The target is a type II toxin-antitoxin system RelE family toxin from Sorangiineae bacterium MSr11954.

Target sequence: MLYSIEYTTHALKFLQALPRETGEVLFDAIERLVDNPKRKGSVRRGNTPSTFYVRVEARDQRYRVSYEIREQRLVIIVLKVNEARVRRRQ

Starting nanobody, numbered sequentially along the chain: QVQLVESGGGSVQAGGSLRLSCAASGNISKIKIVGWFRQAPGKEREGVAALNIRIGLTYYADSVKGRFTVSLDNAKNTVYLQMNSLKPEDTALYYCAASGYFNFNVTVDPSDYDYWGQGTQVTVSA

Predicted complex (target, then binder):
């Protein structure tokens, strides 16, 4: 099944502010969800069964793309994108 | 490889209309943005209109807002520029261009465009 992708205003504004090369990496990662919205590396988020995120690395920065799968509509909604915190040593 | 072929140019009196077409062929799955540019004699090439076909954002130059409309027919892989209320200052060689570079914006920077048509002349007489 092929899903369509929608963006919230919040997510789109973040993505529009990215450097061009970083935006290309994130676009490619989001587009791969069309074929496989629960691909390897997708993490179910919280206690909702339909909300997920994937981590995407671009250059030396890490991003989290949070999205919702609306299976009955065959739609992926990109809810937000944020820069993931640099993992600190424990 | 992407090929772009413009058509629909010509001569028209001021106040008239023209619709330019840009037929895309080849490996068009890479195209994310389509833009229309124009260059009048003695002037720099300028962006006229653009469409990010993945997210639906459009751009129009201030000089053409409300008069020109860009649209896409996915079934025909054709982008249109409807030009209404034409003025002599719209006289130029019009280019269709496409970008394979992804971004979440619409751009009118010619350096962001990988593929270019040959251009079609639009002449608007007073």
């Amino acid at each position: 099944m092929l899903y369509s992708i929608e963006y919230t205003t919040h997510a789109l504004k973040f993505l529009q502010a990215l450097p061009r090369e970083t935006g290309e990496v994130l676009f490619d990662a989001i587009e791969r969800l069309v074929d496989n919205p629960k691909r390897k590396g997708s993490v179910r988020r919280g206690n909702t069964p339909s909300t997920f995120y994937v981590r995407v690395e671009a250059r030396d920065q890490r991003y989290r793309v949070s999205y919702e799968i609306r299976e009955q509509r065959l739609v992926i909604i990109v809810l937000k994108v944020n820069e993931a915190r640099v993992r600190r040593r424990q | 490889q992407v090929q772009l072929v413009e058509s629909g140019g010509g001569s028209v009196q001021a106040g008239g209309s023209l619709r330019l077409s840009c037929a895309a062929s080849g490996n068009i799955s890479k195209i994310k943005i389509v833009g229309w540019f124009r260059q009048a004699p003695g002037k720099e090439r300028e962006g006229v209109a653009a469409l990010n076909i993945r997210i639906g954002l459009t751009y129009y130059a201030d000089s053409v807002k409300g008069r020109f409309t860009v649209s896409l027919d996915n079934a025909k892989n054709t982008v249109y520029l409807q030009m209404n209320s034409l003025k002599p200052e719209d006289t130029a060689l019009y280019y269709c261009a496409a970008s394979g570079y992804f971004n979440f914006n619409v751009t009118v920077d010619p350096s962001d465009y990988d593929y270019w048509g040959q251009g079609t002349q639009v002449t608007v007489s007073a």

All structures here are computer models, and every effect on binding is predicted from them rather than measured.

The first mutant carries F102R in the nanobody's CDR3, where F102 only grazes the target's R20 and E24. Computed binding goes down sharply, and the mutant cannot be placed reliably on the target. Such light contacts do not explain the loss, although the phenyl ring may support the loop in a way that a flexible, charged side chain cannot. The starting design remains the parent sequence.

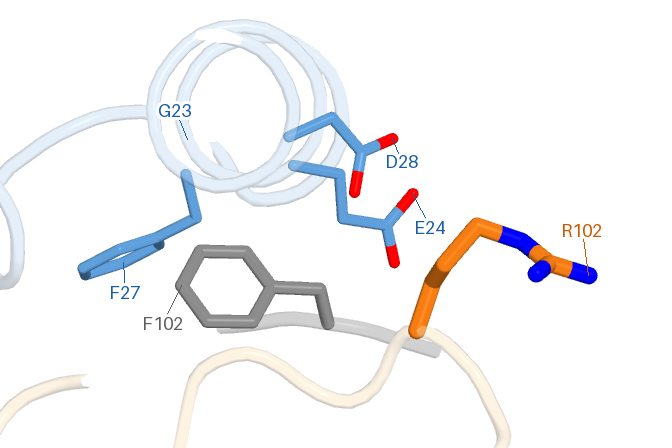
F102R near target G23, E24, F27 and D28, with the old side chain in gray, the new one in orange and target residues in blue. The close-ups each come from a single predicted structure, whose polar contacts are dashed; some don't hold up in repeat predictions, and the text doesn't count them.

I55S alters CDR2, where I55 rests against Y7 on a strand of the target. The substitution is expected to reduce affinity greatly, and no dependable binding mode emerges. Serine is small and polar, so it probably fails to cover the tyrosine ring as the hydrocarbon side chain of isoleucine does.

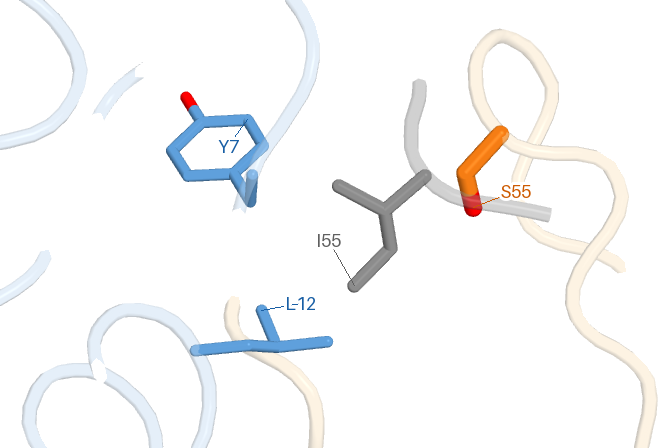
I55S beside target Y7 and L12, with the mutant overlaid on the parent's pose.

R54K+N103S spans both loops. In CDR2, R54 lies against the target's F27 and forms a salt bridge with its E31, while N103 in CDR3 has no lasting contact. Computed binding goes up, and this mutant becomes the parent sequence. K54 keeps the contact with F27 but not the salt bridge, and S103 still has no steady partner. The nanobody's K32 also loses contact with F27, and its F104 with L12. These losses do not explain the gain, which cannot be assigned to either substitution.

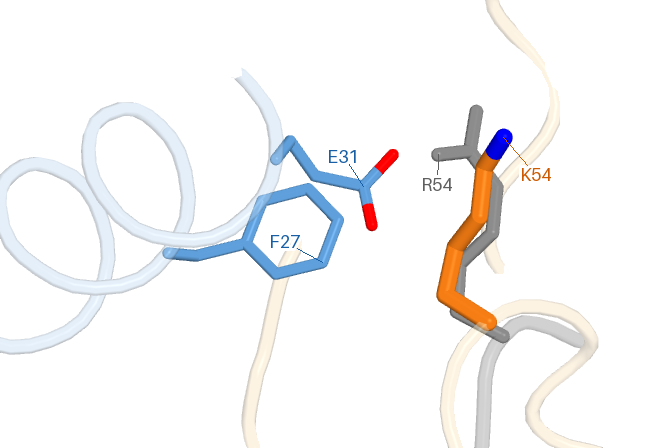
R54K with target F27 and E31.

I55T returns to the CDR2 isoleucine, which now touches both Y7 and L12 of the target. Computed binding falls steeply, and the models give no reliable complex. Threonine retains isoleucine's branching next to the backbone, but it is shorter and carries a hydroxyl. Together with the serine result, this suggests that branching is not enough and that the site needs more nonpolar surface.

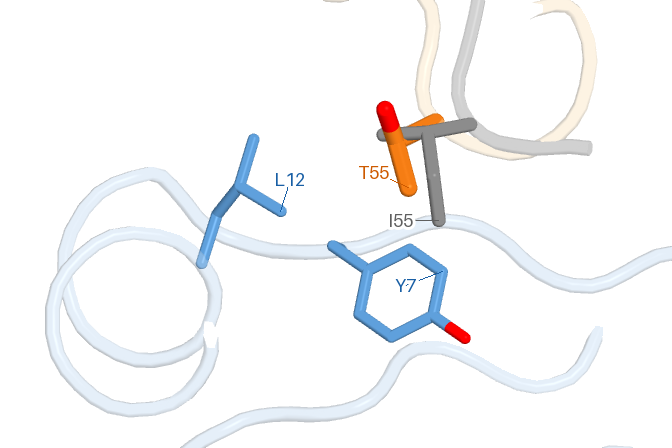
I55T with target Y7 and L12.

P110E replaces a CDR3 proline that makes no consistent contact with the target. Computed binding stays about the same, and the parent sequence is retained. E110 finds no partner either, so the added charge probably sits too far from the interface to matter.

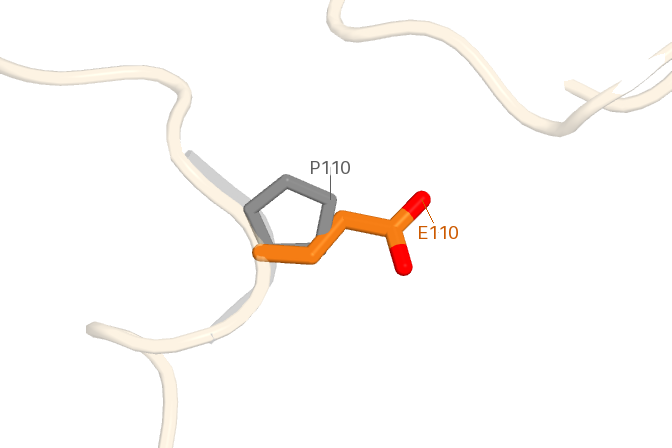
P110E, with the parent overlaid on the mutant's pose and no target residue near enough to show.

I55V+F104Y shortens the nanobody side chain that meets target Y7 and L12 and adds a hydroxyl to a CDR3 phenylalanine. F104 is the most widely connected residue of the interface: it contacts the target's Y7, L15, Q16, G23 and F27, and its backbone hydrogen-bonds to Q16. The pair is expected to reduce affinity severely, and no trustworthy pose is found. A hydroxyl may be hard to accommodate in this largely nonpolar pocket, though the valine could also contribute.

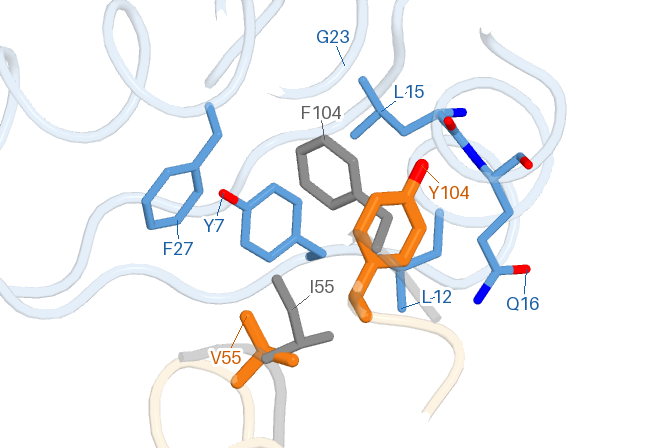
I55V+F104Y overlaid on the parent's pose, among target Y7, L12, L15, Q16, G23 and F27.

In K54M+Y101W, the CDR2 lysine that lies on target F27 loses its charge, and a CDR3 tyrosine that brushes target R20 gains a larger ring system. Computed binding goes down, and the position of the nanobody becomes uncertain. Methionine could in principle pack on F27 as the lysine's aliphatic stem does, but without a settled structure neither substitution can be singled out.

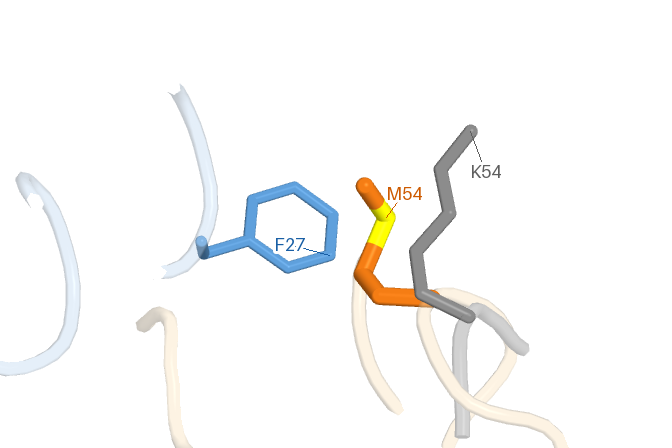
K54M next to target F27.

Y101W+N105S pairs the same tryptophan, again replacing a light touch on target R20, with a change at CDR3 N105, which packs against target Q16 and hydrogen-bonds to it. This mutant is also expected to reduce affinity. W101 makes no more contact with R20 than tyrosine does, and S105 only skims Q16. The shorter serine plausibly cannot reach far enough to keep the hydrogen bond, although tryptophan is common to both of these mutants and may share the cost.

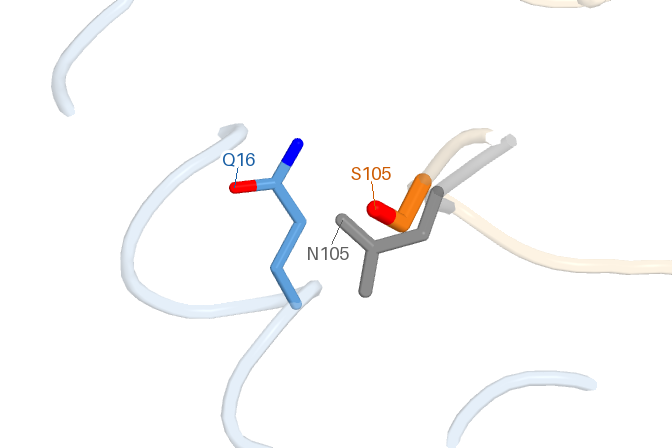
N105S next to target Q16.

F104V+N105G shrinks two adjacent CDR3 residues. F104 sits among the target's Y7, L15, Q16, G23 and F27, and both residues hydrogen-bond to Q16. The result is a large drop in computed binding, with no well-defined complex. Valine would leave much of the pocket empty, while glycine removes the amide side chain and makes the loop more flexible. Either effect could loosen the center of the interface.

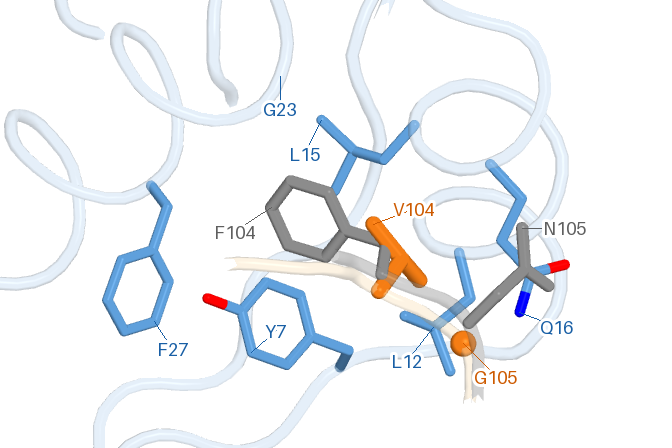
F104V+N105G overlaid on the parent's pose, with target Y7, L12, L15, Q16, G23 and F27.

L57V+D112E makes two conservative changes. L57 in CDR2 has only a glancing contact with target Q16, and D112 in CDR3 has no stable contact in this parent. The combination is expected to enhance affinity and is adopted as the parent sequence. V57 packs against the target's L12, and the nanobody's F104 regains its own contact with that leucine, while E112 has no steady partner. Closer nonpolar packing around L12 is a reasonable explanation, but the valine is not tested alone.

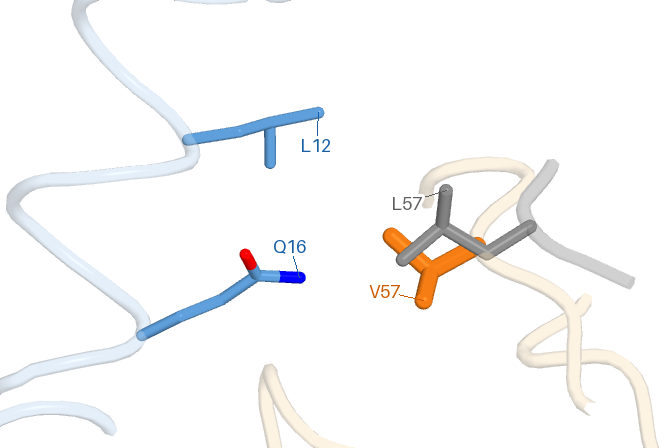
L57V with target L12 and Q16.

V57A+F104W trims the nanobody valine that packs on target L12 and enlarges the ring that contacts Y7, L12, L15, Q16, G23 and F27. Computed binding goes down. A57 no longer holds a contact with the target. W104 keeps all of the phenylalanine's contacts, including the backbone hydrogen bond to Q16, and it also reaches target I30 and hydrogen-bonds to the backbone of G23. These additions do not yield a net gain, perhaps because the alanine gives up too much or because the indole fits less comfortably.

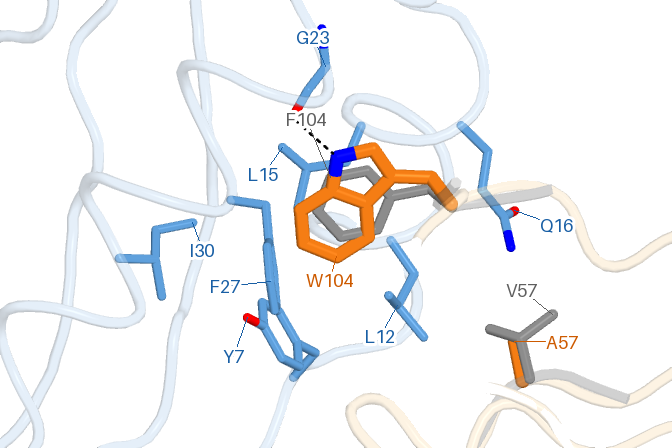
V57A+F104W among target Y7, L12, L15, Q16, G23, F27 and I30.

I55V+F102Y changes two nanobody residues that lie against aromatic rings of the target, I55 on Y7 and, in this parent, F102 on F27. The substitutions are expected to reduce affinity. V55 still touches Y7 and also meets L12, whereas Y102 leaves F27 and only brushes E24. Elsewhere, the nanobody's K32 returns to F27 and its E112 forms a salt bridge with target R20. Loss of the ring-to-ring packing may outweigh these gains, though a cost from the smaller valine cannot be excluded.

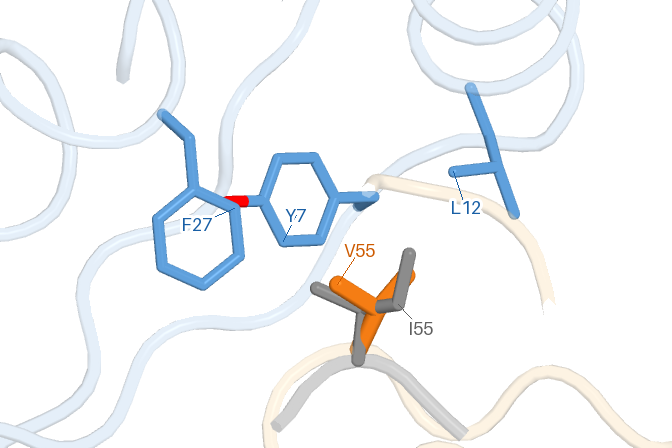
I55V with target Y7, L12 and F27.

I55V+F104Y is next applied to the current parent sequence, where I55 touches target Y7 and the pocket around F104 includes target L12. Once again computed binding goes down sharply, and no reliable pose is obtained. Because V55 keeps its contacts in the preceding, less damaging mutant, suspicion falls mainly on the tyrosine at position 104, although this is an indirect inference.

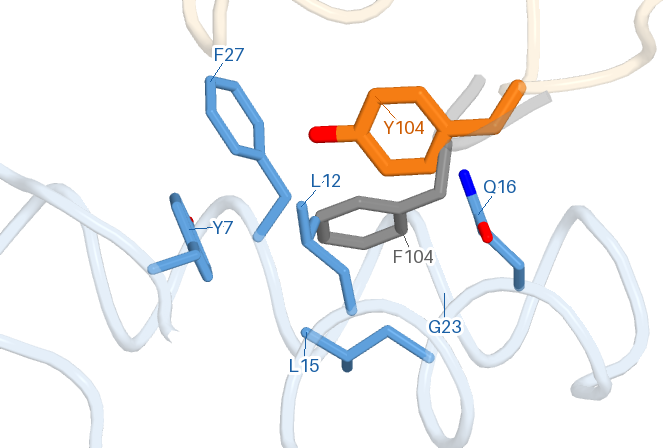
F104Y overlaid on the parent's pose, with target Y7, L12, L15, Q16, G23 and F27.

Y101F+F102W modifies neighboring CDR3 aromatics. Y101 now packs against target R20 and hydrogen-bonds to it, and F102 lies on target F27. A large reduction in affinity is expected. F101 stays against R20 but, lacking the hydroxyl, loses the hydrogen bond. W102 leaves F27 and makes a backbone hydrogen bond to E24. The nanobody's E112 gains a salt bridge with R20, but in CDR2, I55 and V57 lose their contacts with Y7 and L12. The CDR3 changes may therefore shift the nanobody enough to pull CDR2 off its nonpolar patch.

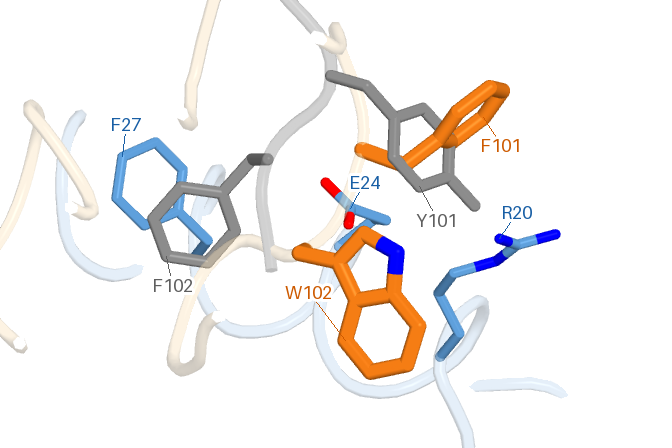
Y101F+F102W with target R20, E24 and F27.

I55L+F104M keeps both nanobody positions hydrophobic while altering their shapes. The original isoleucine meets target Y7, and the phenylalanine fills the pocket running from Y7, L12 and L15 to Q16, G23 and F27. Computed binding drops heavily, and the models do not settle on a complex. Leucine branches at a different carbon and methionine is flexible and has no ring, so hydrophobicity alone appears insufficient at one or both sites.

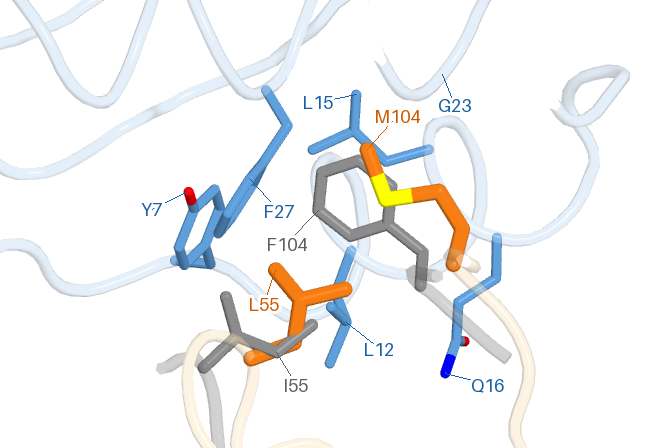
I55L+F104M with target Y7, L12, L15, Q16, G23 and F27.

F102L+F104I exchanges two CDR3 phenylalanines for aliphatic residues. Both rings contact target F27, and F104 also occupies the adjoining pocket. This pair is expected to reduce affinity greatly, and it too lacks a credible pose. The smaller, branched side chains probably cannot reproduce the broad, flat packing of the rings, though their separate effects are unknown.

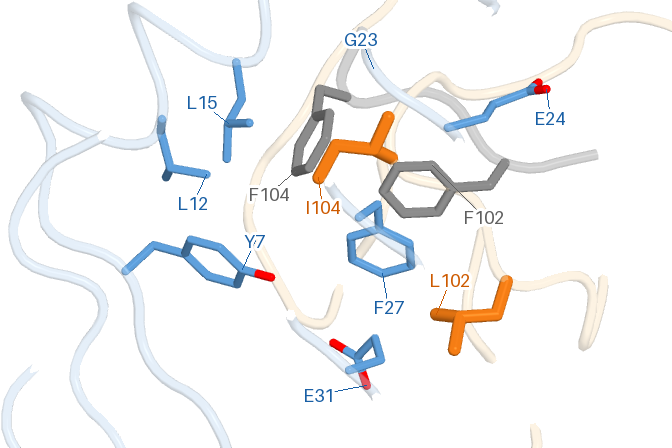
F102L+F104I with target Y7, L12, L15, G23, E24, F27 and E31.

Y101R replaces the CDR3 tyrosine that packs on target R20 and hydrogen-bonds to it. Computed binding goes up, and the substitution is kept. R101 packs against both R20 and E24 and forms a salt bridge with E24, one helical turn from R20. The nanobody's contacts around R20 also broaden: F102 makes a backbone hydrogen bond to it, S103 packs against it and E112 forms a salt bridge with it. The two arginines bring like charges close together, but the two glutamates probably offset that repulsion.

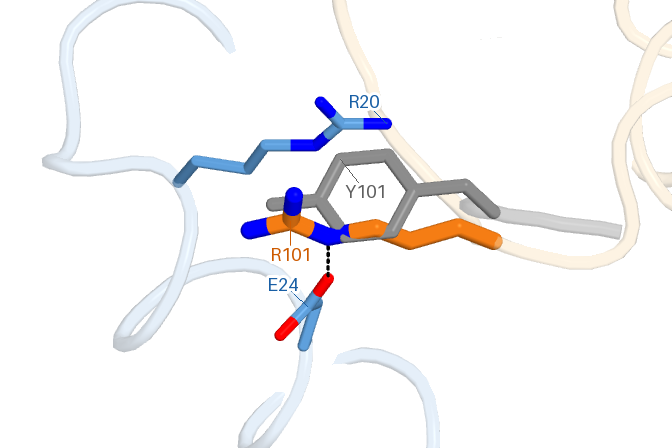
Y101R with target R20 and E24.

The best design overall carries R54K+L57V+Y101R+N103S+D112E. Its computed binding is far above that of the starting nanobody, and its interface is predicted with moderate confidence.

Final nanobody: QVQLVESGGGSVQAGGSLRLSCAASGNISKIKIVGWFRQAPGKEREGVAALNIKIGVTYYADSVKGRFTVSLDNAKNTVYLQMNSLKPEDTALYYCAASGRFSFNVTVDPSEYDYWGQGTQVTVSA

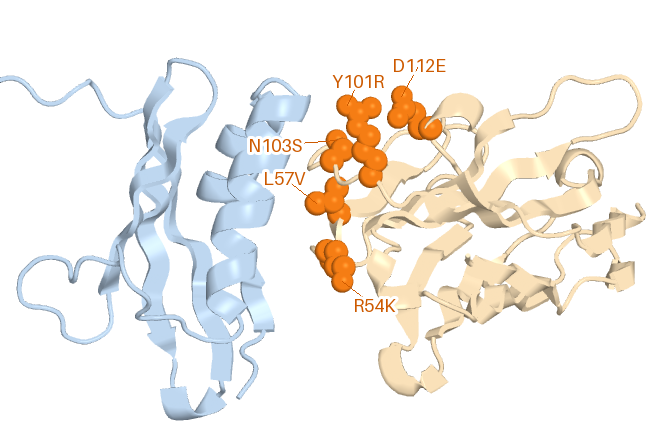
The final complex, with the target in pale blue, the nanobody in pale orange and the side chains that differ from the start as orange spheres.

For this target, the predictions favor a binder that covers the largely nonpolar surface formed by Y7, L12, L15, G23 and F27 with closely fitting side chains. In the nanobody, F104 occupies the center, F102 and K54 lie against target F27, I55 covers Y7 and V57 meets L12. Every mutant that replaces F102, F104 or I55 lowers computed binding, although position 104 is only ever changed together with another. At the polar edge, the models favor N105 and the backbone of F104 for hydrogen bonding to target Q16, and a long basic side chain at position 101 to reach E24, with E112 pairing with R20. Position 110 tolerates glutamate, and the salt bridge from position 54 to target E31 appears dispensable.

The predictions argue against small polar residues at position 55, arginine at 102, and, less directly, a hydroxyl, a larger ring system or an aliphatic side chain in place of either phenylalanine. Mutants that shorten N105 or V57, or that remove the charge of K54, also fare worse, though each carries a second substitution.